An isoleucine on a helix of the Spermatogenesis-associated protein 20-like TRX domain-containing protein lay at the centre of the site addressed here by a 64-residue minibinder. All structures were computed, and each effect described reflects how a prediction rated the interface, with nothing measured.

Target sequence: MPNRLAKETSPYLLQHAENPVDWYPWGEEATSLARLRNKPILLSIGYSACHWCHVMERESFEDHTVAALMNELFVNVKVDREERPDIDQIYMKAVQAMTGGGGWPLTAFLTPEGTPFYGGTYFPPVPHQGIPSFTQVLRAAADAYKTRPDDVRGPGRKVISSNQKSICSDKGN

Starting binder sequence: SPYIREMEEFFQLLRRFMTEEEMRRFLRAFRERARNAGSEEEIFRIFMQLFFRFFMEAQARRRQ

The predicted pose of the binder on its target:
């Protein structure tokens, strides 16, 4: 079954339409679902000519076990940086601030309100030279979202009625 | 301080993608929420939460 990217026009997004990952394009459907289900967003940004973006797709996004985990823990959003340079620039800056590095593929974990709390770039399918596997990253990000105090919380009401707290930093909330 | 530098960099980036009115609303909300903050770290957290909220709202309005 193709995911929602099948309705897009970007060749990069269409390339991912048959992934077992339930990819959403950037938009209200994804963010509303994240709020409703109290799930973090996994934002993945790349482009058609990006070699490591395609490597990560083959290694992780086409793997049914990895995709099942992604679909369970997150609302998964895919962005083509050439289509949305505004989203690319904003979230690249945030990941650079959190990690000290940047590049594509960009991987960011967001609250339903769009605030990044964890992120990086490429993650391998198995741990390698101090880099965690993608599934380790997925579980760590989901745990960080669930165990955070009030500053990283569920949908809607908390954003409006309570103090908004930090995005995820190296402090681990 | 690193927090202030980071906020300035994000603010300059925001100016590229938001109208003057949107920027004014952002700054007003930030000043209100940060009024009783006790540290630069807390101020940074408030800034970032509001930054992404206003960015997301502005993007939703500009569906074209």
């Amino acid at each position: 079954m193709p995911n929602r990217l099948a309705k897009e026009t970007s060749p990069y997004l269409l390339q991912h339409a048959e992934n077992p990952v339930d990819w959403y394009p950037w938009g209200e459907e994804a963010t509303s679902l994240a709020r409703l289900r109290n799930k973090p967003i996994l934002l993945s940004i790349g482009y058609s000519a990006c070699h490591w973006c395609h490597v990560m797709e083959r290694e992780s996004f086409e793997d049914h076990t990895v995709a099942a985990l992604m679909n369970e823990l997150f609302v998964n959003v895919k962005v083509d940086r050439e289509e949305r340079p505004d989203i690319d620039q904003i979230y690249m800056k945030a990941v650079q601030a959190m990690t000290g590095g940047g590049g594509w593929p960009l991987t960011a974990f967001l609250t339903p309100e769009g605030t990044p709390f964890y992120g990086g770039t490429y993650f391998p399918p198995v741990p390698h030279q101090g880099i965690p596997s993608f599934t380790q990253v997925l579980r760590a990000a989901a745990d960080a979202y669930k165990t955070r105090p009030d500053d990283v919380r569920g949908p809607g009401r908390k954003v409006i009625s309570s103090n908004q707290k930090s995005i995820c930093s190296d402090k681990g909330n | 301080s690193p927090y202030i530098r980071e906020m300035e960099e994000f603010f300059q980036l925001l100016r590229r993608f938001m109208t003057e009115e949107e920027m004014r609303r952002f700054l007003r909300a930030f000043r209100e929420r940060a009024r009783n903050a006790g540290s630069e770290e807390e101020i940074f957290r408030i800034f970032m939460q509001l930054f992404f909220r206003f960015f997301m709202e502005a993007q939703a309005r500009r569906r074209q």

That isoleucine, target Ile90, was surrounded by Leu13 and Phe17 from the binder's first helix and Phe51, Phe52 and Phe55 from its third. Binder Phe10 rested on target Lys93 and Ala94, and binder Met56 on target Trp26, Thr31 and Gly114. Each variant was compared with the parent, the best design up to that point.

The variant Q49F+M56F+Q59E was predicted to bind worse and was discarded. It had no reliable pose. In the parent, binder Gln49 hydrogen-bonded to the backbone of target Asp151, and binder Gln59 to target Arg84 and Asp86. A glutamate might have been repelled by Asp86, or a rigid ring might have fitted poorly in place of Met56, but these effects could not be separated.

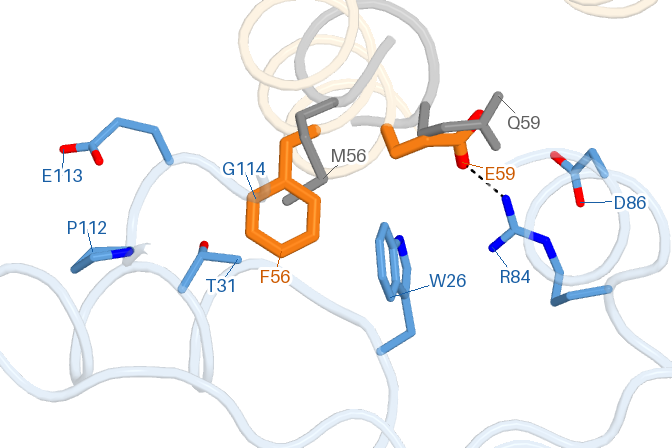
M56F and Q59E near target Trp26, Thr31, Arg84 and Asp86, with old side chains in gray, new ones in orange and target residues in blue. These views use one predicted model apiece and draw its polar contacts as dashes; the text follows the consensus of the predictions, so the two can differ.

R16H+Q49F+Q59N also ranked worse. The binder's His16 lost the hydrogen bond that arginine had made to target Gln89, and its Asn59 kept the bond to target Arg84 but not to Asp86. Binder Phe49 gave up the backbone bond and only grazed target Thr115 and Arg153. The combined loss of polar contacts plausibly explained the decline.

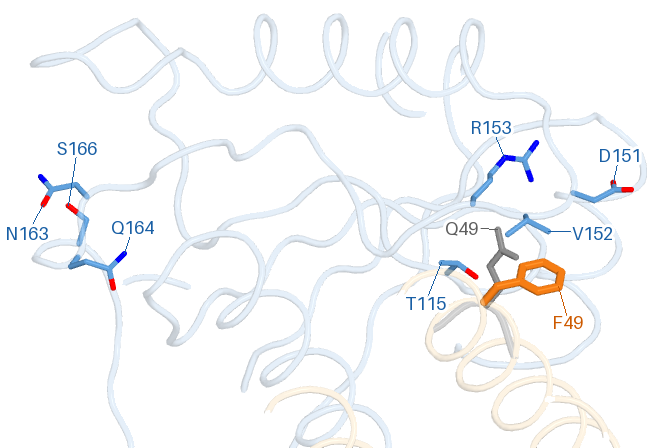
Q49F beside target Thr115, Asp151, Val152 and Arg153.

With E6L+E8K+A60R, the modelled interaction became stronger, and this variant became the parent. Binder position 6 exchanged a salt bridge with target Lys93 for nonpolar packing on Ala97. Binder Arg60 packed against target Glu28 and formed a salt bridge with it, where alanine had scarcely reached. Position 8 had no lasting target contact as either residue. Either new interaction could have supplied the gain.

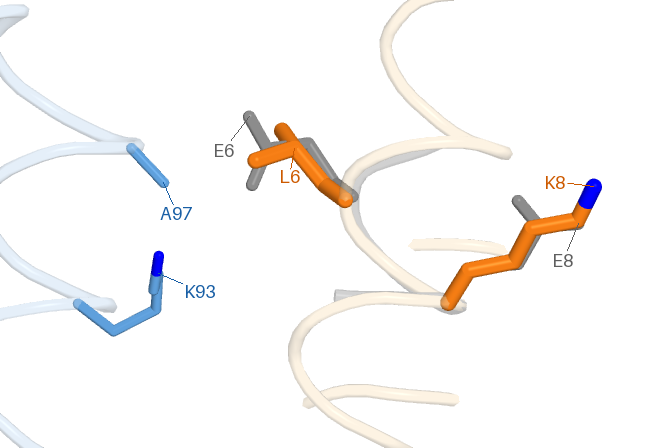
E6L and E8K with target Lys93 and Ala97.

F10L+L13A+F52H was strongly disfavored by the calculation. No dependable pose remained. The binder's Phe10 and Leu13 had covered target Ile90, Lys93 and Ala94 between them, while its Phe52 had spanned Ile90, Tyr91 and the loop from Gly114 to Pro116. Smaller or more polar side chains probably removed too much hydrophobic surface from both helices at once.

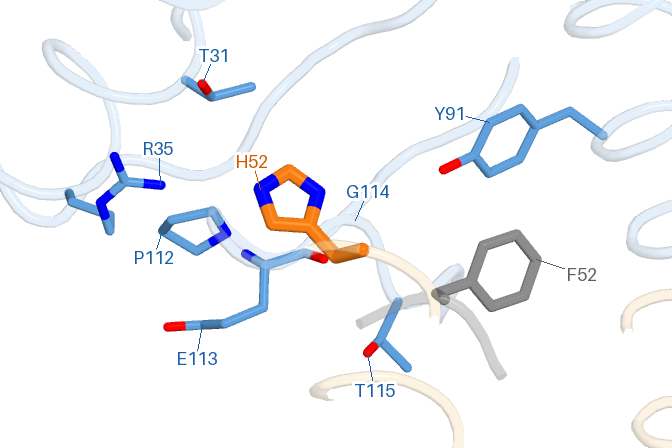
F52H near target Tyr91, Glu113, Gly114 and Thr115.

The single mutation R63E was predicted to bind better and was carried forward. The binder's arginine had made no persistent contact, and the glutamate only brushed target Trp26, Gly27, Glu28 and Arg84. Such light contacts explained little, although removing a positive charge near Arg84 may have helped.

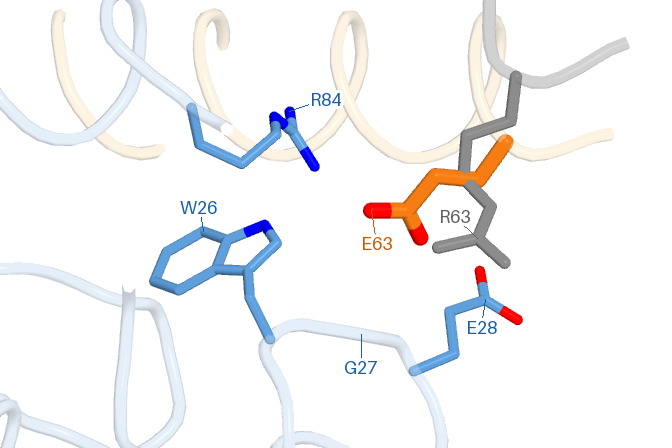
R63E with target Trp26, Gly27, Glu28 and Arg84.

E41K+R45Q+F52I ranked far worse. Its pose was too uncertain to interpret. Binder Glu41 had formed a salt bridge with target Arg157, which lysine could not maintain, whereas binder Arg45 had hardly met the target. Isoleucine at 52 remained hydrophobic but probably could not cover the broad patch occupied by the phenylalanine ring.

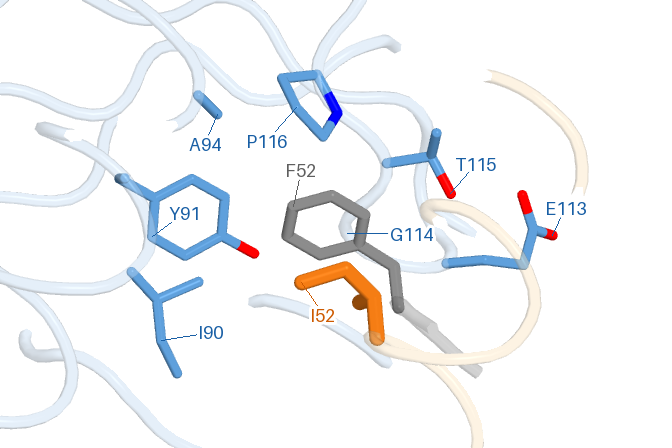
F52I among target Ile90, Tyr91, Ala94, Gly114, Thr115 and Pro116.

For E9K+F10H+E41W, the modelled interaction was much weaker. Again the binder could not be placed with confidence. The mutations removed the partners of two salt bridges, binder Glu9 to target Lys93 and binder Glu41 to target Arg157. They also put a polar ring where binder Phe10 had packed on target Lys93, Ala94 and Ala97. Any of these changes could have contributed.

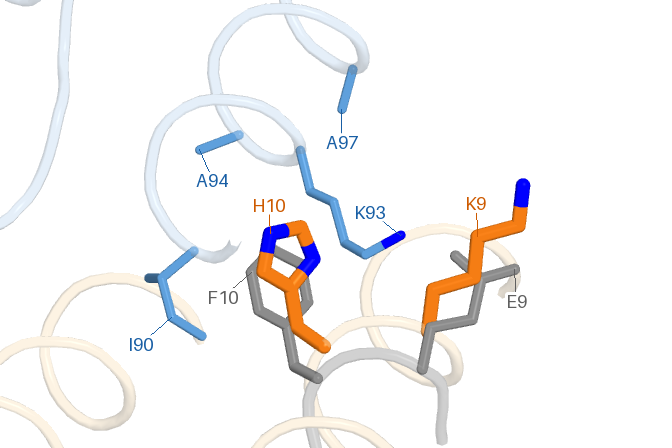
F10H and E9K beside target Ile90, Lys93, Ala94 and Ala97.

L6I+F10Y+F51A was disfavored by the calculation. Binder Ile6 still packed on target Ala97, and binder Tyr10 hydrogen-bonded to the backbone of target Ile90 and Ala94 but no longer packed on Ala97. Binder Ala51 lost contact with target Ile90. Elsewhere, binder Glu63 gained a salt bridge to target Arg84, while binder Met48 left target Pro155. The new polar bonds apparently did not compensate for the altered packing.

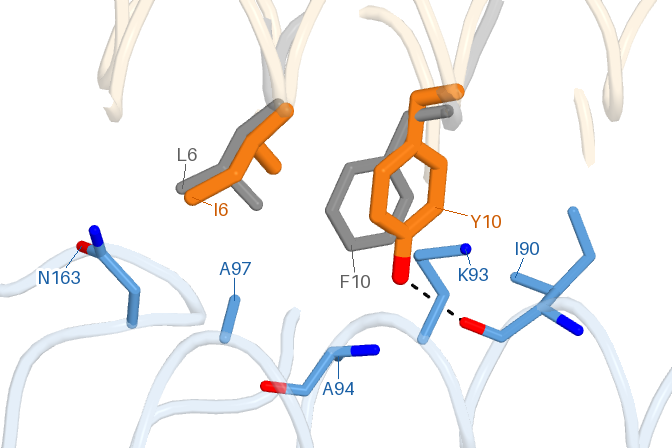
F10Y and L6I near target Ile90, Lys93, Ala94 and Ala97, with the old binder superposed on the new pose.

L6I alone left the ranking essentially unchanged, and leucine was retained. Both isomers packed on target Ala97, suggesting that either aliphatic shape suited this position. The preceding decline therefore more likely arose from F10Y, F51A or their combination.

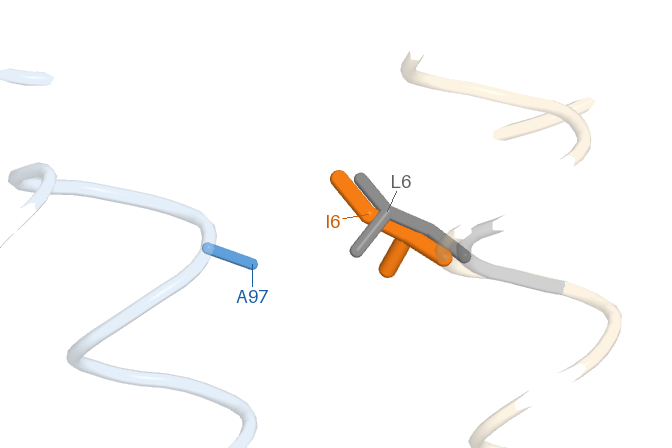
L6I beside target Ala97.

F10L+F55L+R60Q was predicted to bind much worse. The pose shifted, with binder Leu10 packing on target Ile90 and Lys93 but leaving Ala94 and Ala97. Binder Leu55 moved off target Ile90 toward Trp26 and Asp86, and binder Gln60 made a hydrogen bond to target Glu28 in place of the salt bridge. The binder's Phe17 and Phe52 also lost Ile90, suggesting that the central cluster had loosened.

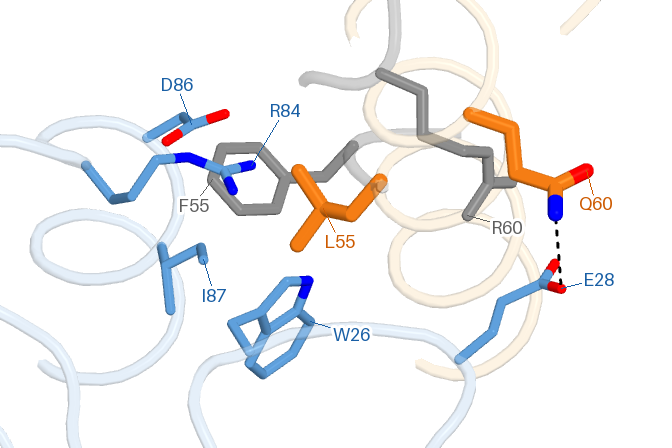
F55L and R60Q near target Trp26, Glu28, Asp86 and Ile87, with the old binder superposed on the new pose.

F55I on its own weakened the modelled interaction. The binder's phenylalanine had packed on target Ile87 and Ile90, whereas isoleucine reached only Ile90, and binder Phe52 lost target Ala94. A hydrogen bond gained between binder Gln59 and target Asp86 did not offset the change. The position appeared to need the reach of the ring as well as its hydrophobicity.

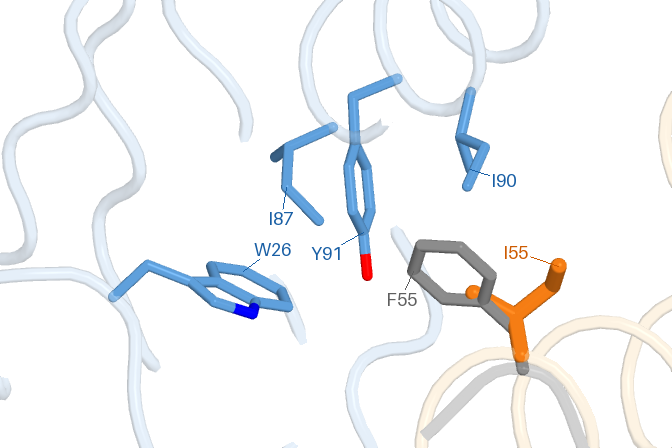
F55I with target Trp26, Ile87, Ile90 and Tyr91.

R16L+F44K+E63Y ranked far below the parent. Binder Leu16 could not hydrogen-bond to target Gln89, and binder Lys44 lost the light contact that phenylalanine had made with target Pro155. Binder Tyr63 packed on target Arg84 but removed the previously favored glutamate. The share of each mutation remained unresolved.

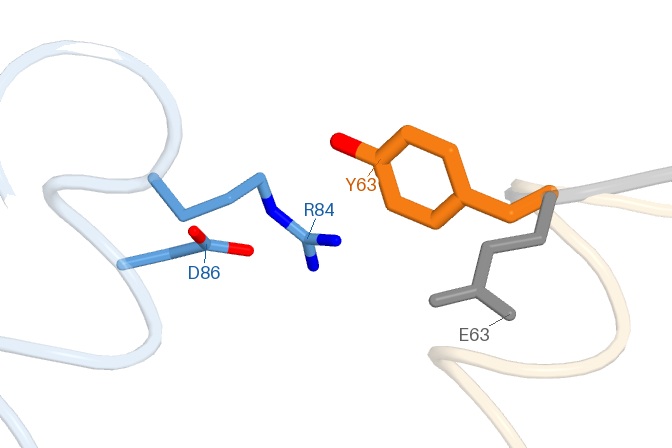
E63Y near target Arg84 and Asp86, with the old binder superposed on the new pose.

Q49E made no appreciable difference to predicted binding and was not kept. In this parent, binder Gln49 only skimmed target Thr115 and Arg153, and glutamate skimmed Thr115 alone. So peripheral a position evidently tolerated a negative charge.

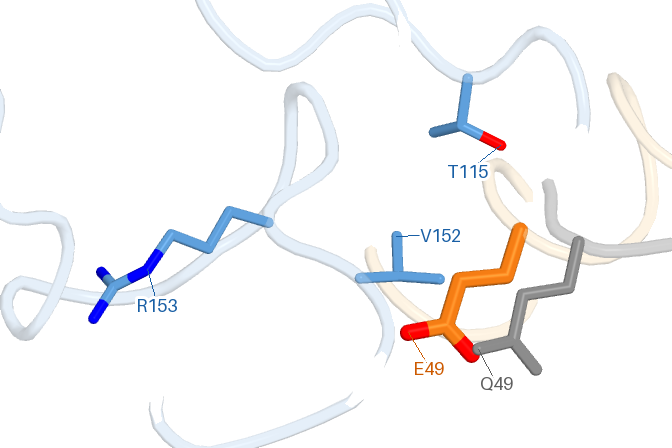
Q49E near target Thr115, Val152 and Arg153.

M48Q was predicted to bind far worse. Binder Met48 had packed on target Pro155, and glutamine made no stable target contact. Since the two side chains are similar in length, the loss probably came from placing a polar amide where the proline ring called for a nonpolar partner.

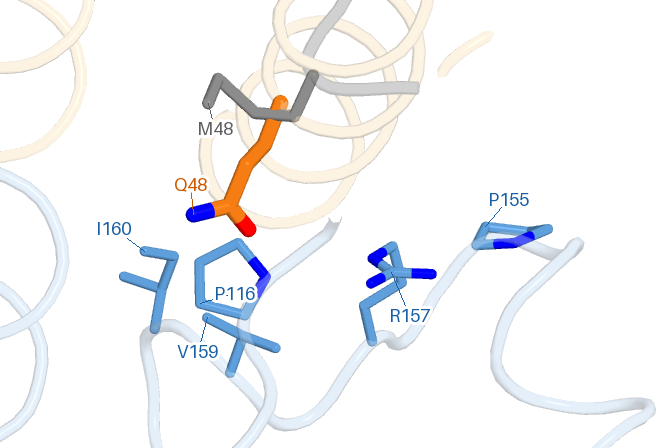
M48Q near target Pro116, Pro155 and Arg157.

F11Y+N36G was favored by the calculation and became the parent. Neither binder position, 11 in the first helix or 36 in a loop, held a steady target contact before or after. Binder Leu13 gained packing on target Gln89, while binder Arg62 lost a salt bridge to target Asp86. These contacts did not explain the gain, which may have come from the binder's own fold.

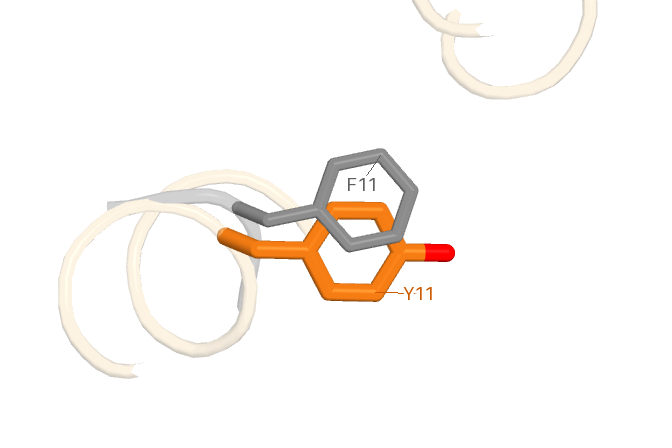
F11Y, with no target residue close enough to be drawn.

E40D+F44Y+F51M ranked better still and was adopted in turn. Binder Tyr44 packed on target Pro155, which phenylalanine had only grazed. Binder Met51 kept just a light contact with target Ile90, binder Phe10 lost target Ala97, and position 40 stayed clear of the target. Fuller coverage of the proline was a plausible cause, although no variant isolated it.

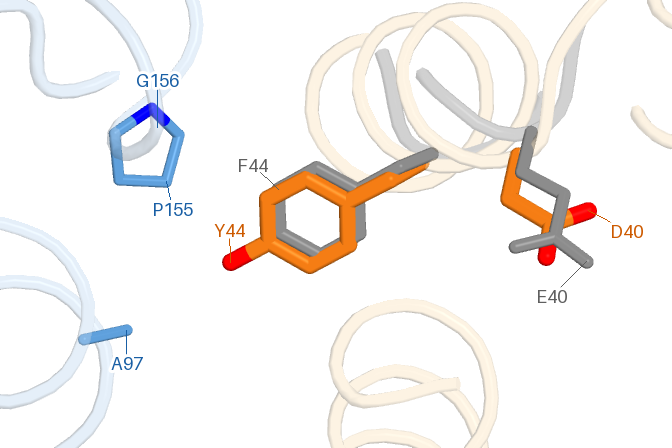
F44Y and E40D with target Ala97, Pro155 and Gly156.

R45K ranked about level with the parent, which was retained. Arginine and lysine at this binder position both lay at the margin of target Val152, so the exchange preserved the charge and the slight contact.

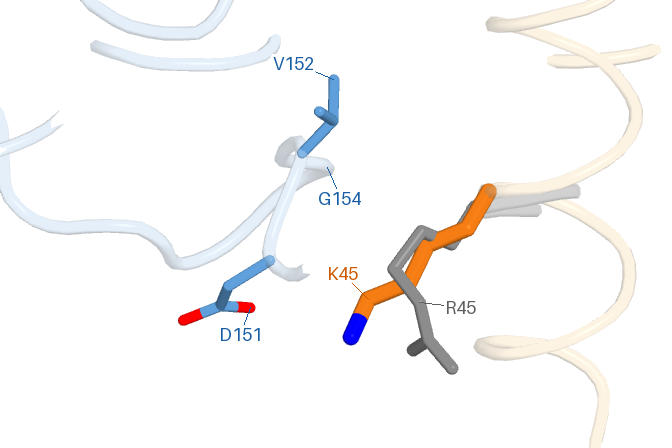
R45K near target Asp151, Val152 and Gly154.

With P2R+Q49P, the modelled interaction stayed much the same, and neither mutation was kept. Binder Arg2 added a hydrogen bond to the backbone of target Ala97, where proline had made no regular contact. Binder Pro49 touched target Thr115 only lightly, as glutamine had. The added bond at the edge brought no evident net benefit.

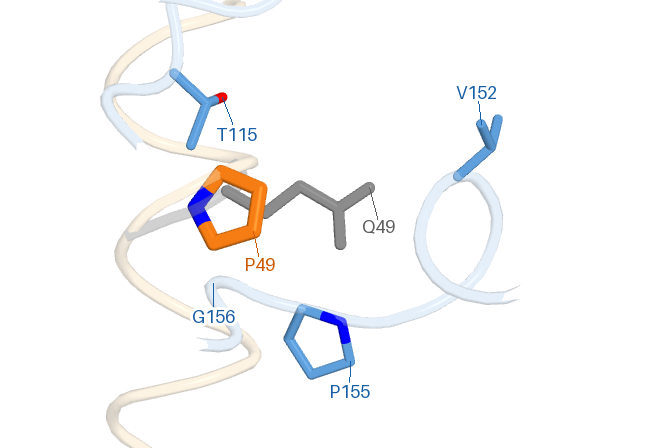
Q49P near target Thr115, Val152, Pro155 and Gly156.

The best design thus carried E6L+E8K+F11Y+N36G+E40D+F44Y+F51M+A60R+R63E. It was predicted to bind far better than the starting design, with a confidently modelled interface.

Final binder sequence: SPYIRLMKEFYQLLRRFMTEEEMRRFLRAFRERARGAGSDEEIYRIFMQLMFRFFMEAQRRREQ

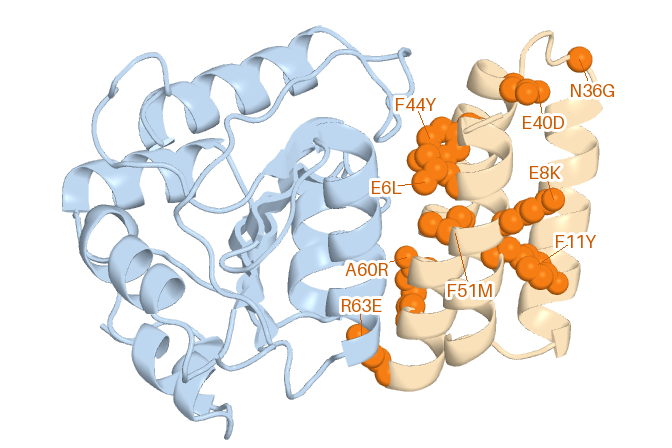
The final complex, with the target in pale blue, the binder in pale orange and side chains that differ from the start as orange spheres.

The predictions favored a hydrophobic cover over target Ile90 and its neighbours, supplied by binder Phe10, Leu13, Phe17, Phe52 and Phe55, and extended by Met56 toward target Trp26. Single mutations supported a ring at binder position 55 and a nonpolar side chain at 48, facing target Pro155. Support for Phe10 and Phe52 came from combined mutations, all of them disfavored. The better designs also had an aliphatic residue at binder position 6 against target Ala97 and tyrosine at 44 against Pro155.

Around this core, the calculation favored designs with binder Glu9 paired to target Lys93, Arg16 to target Gln89, Gln59 to target Arg84 and Arg60 against target Glu28, together with Glu41 and a glutamate at 63. Binder positions 45 and 49 tolerated some change, and 51 accommodated methionine. The changes to avoid, on these predictions, were smaller or more polar replacements for the rings at 10, 52 and 55, a polar residue at 48, and the removal of several polar contacts at once.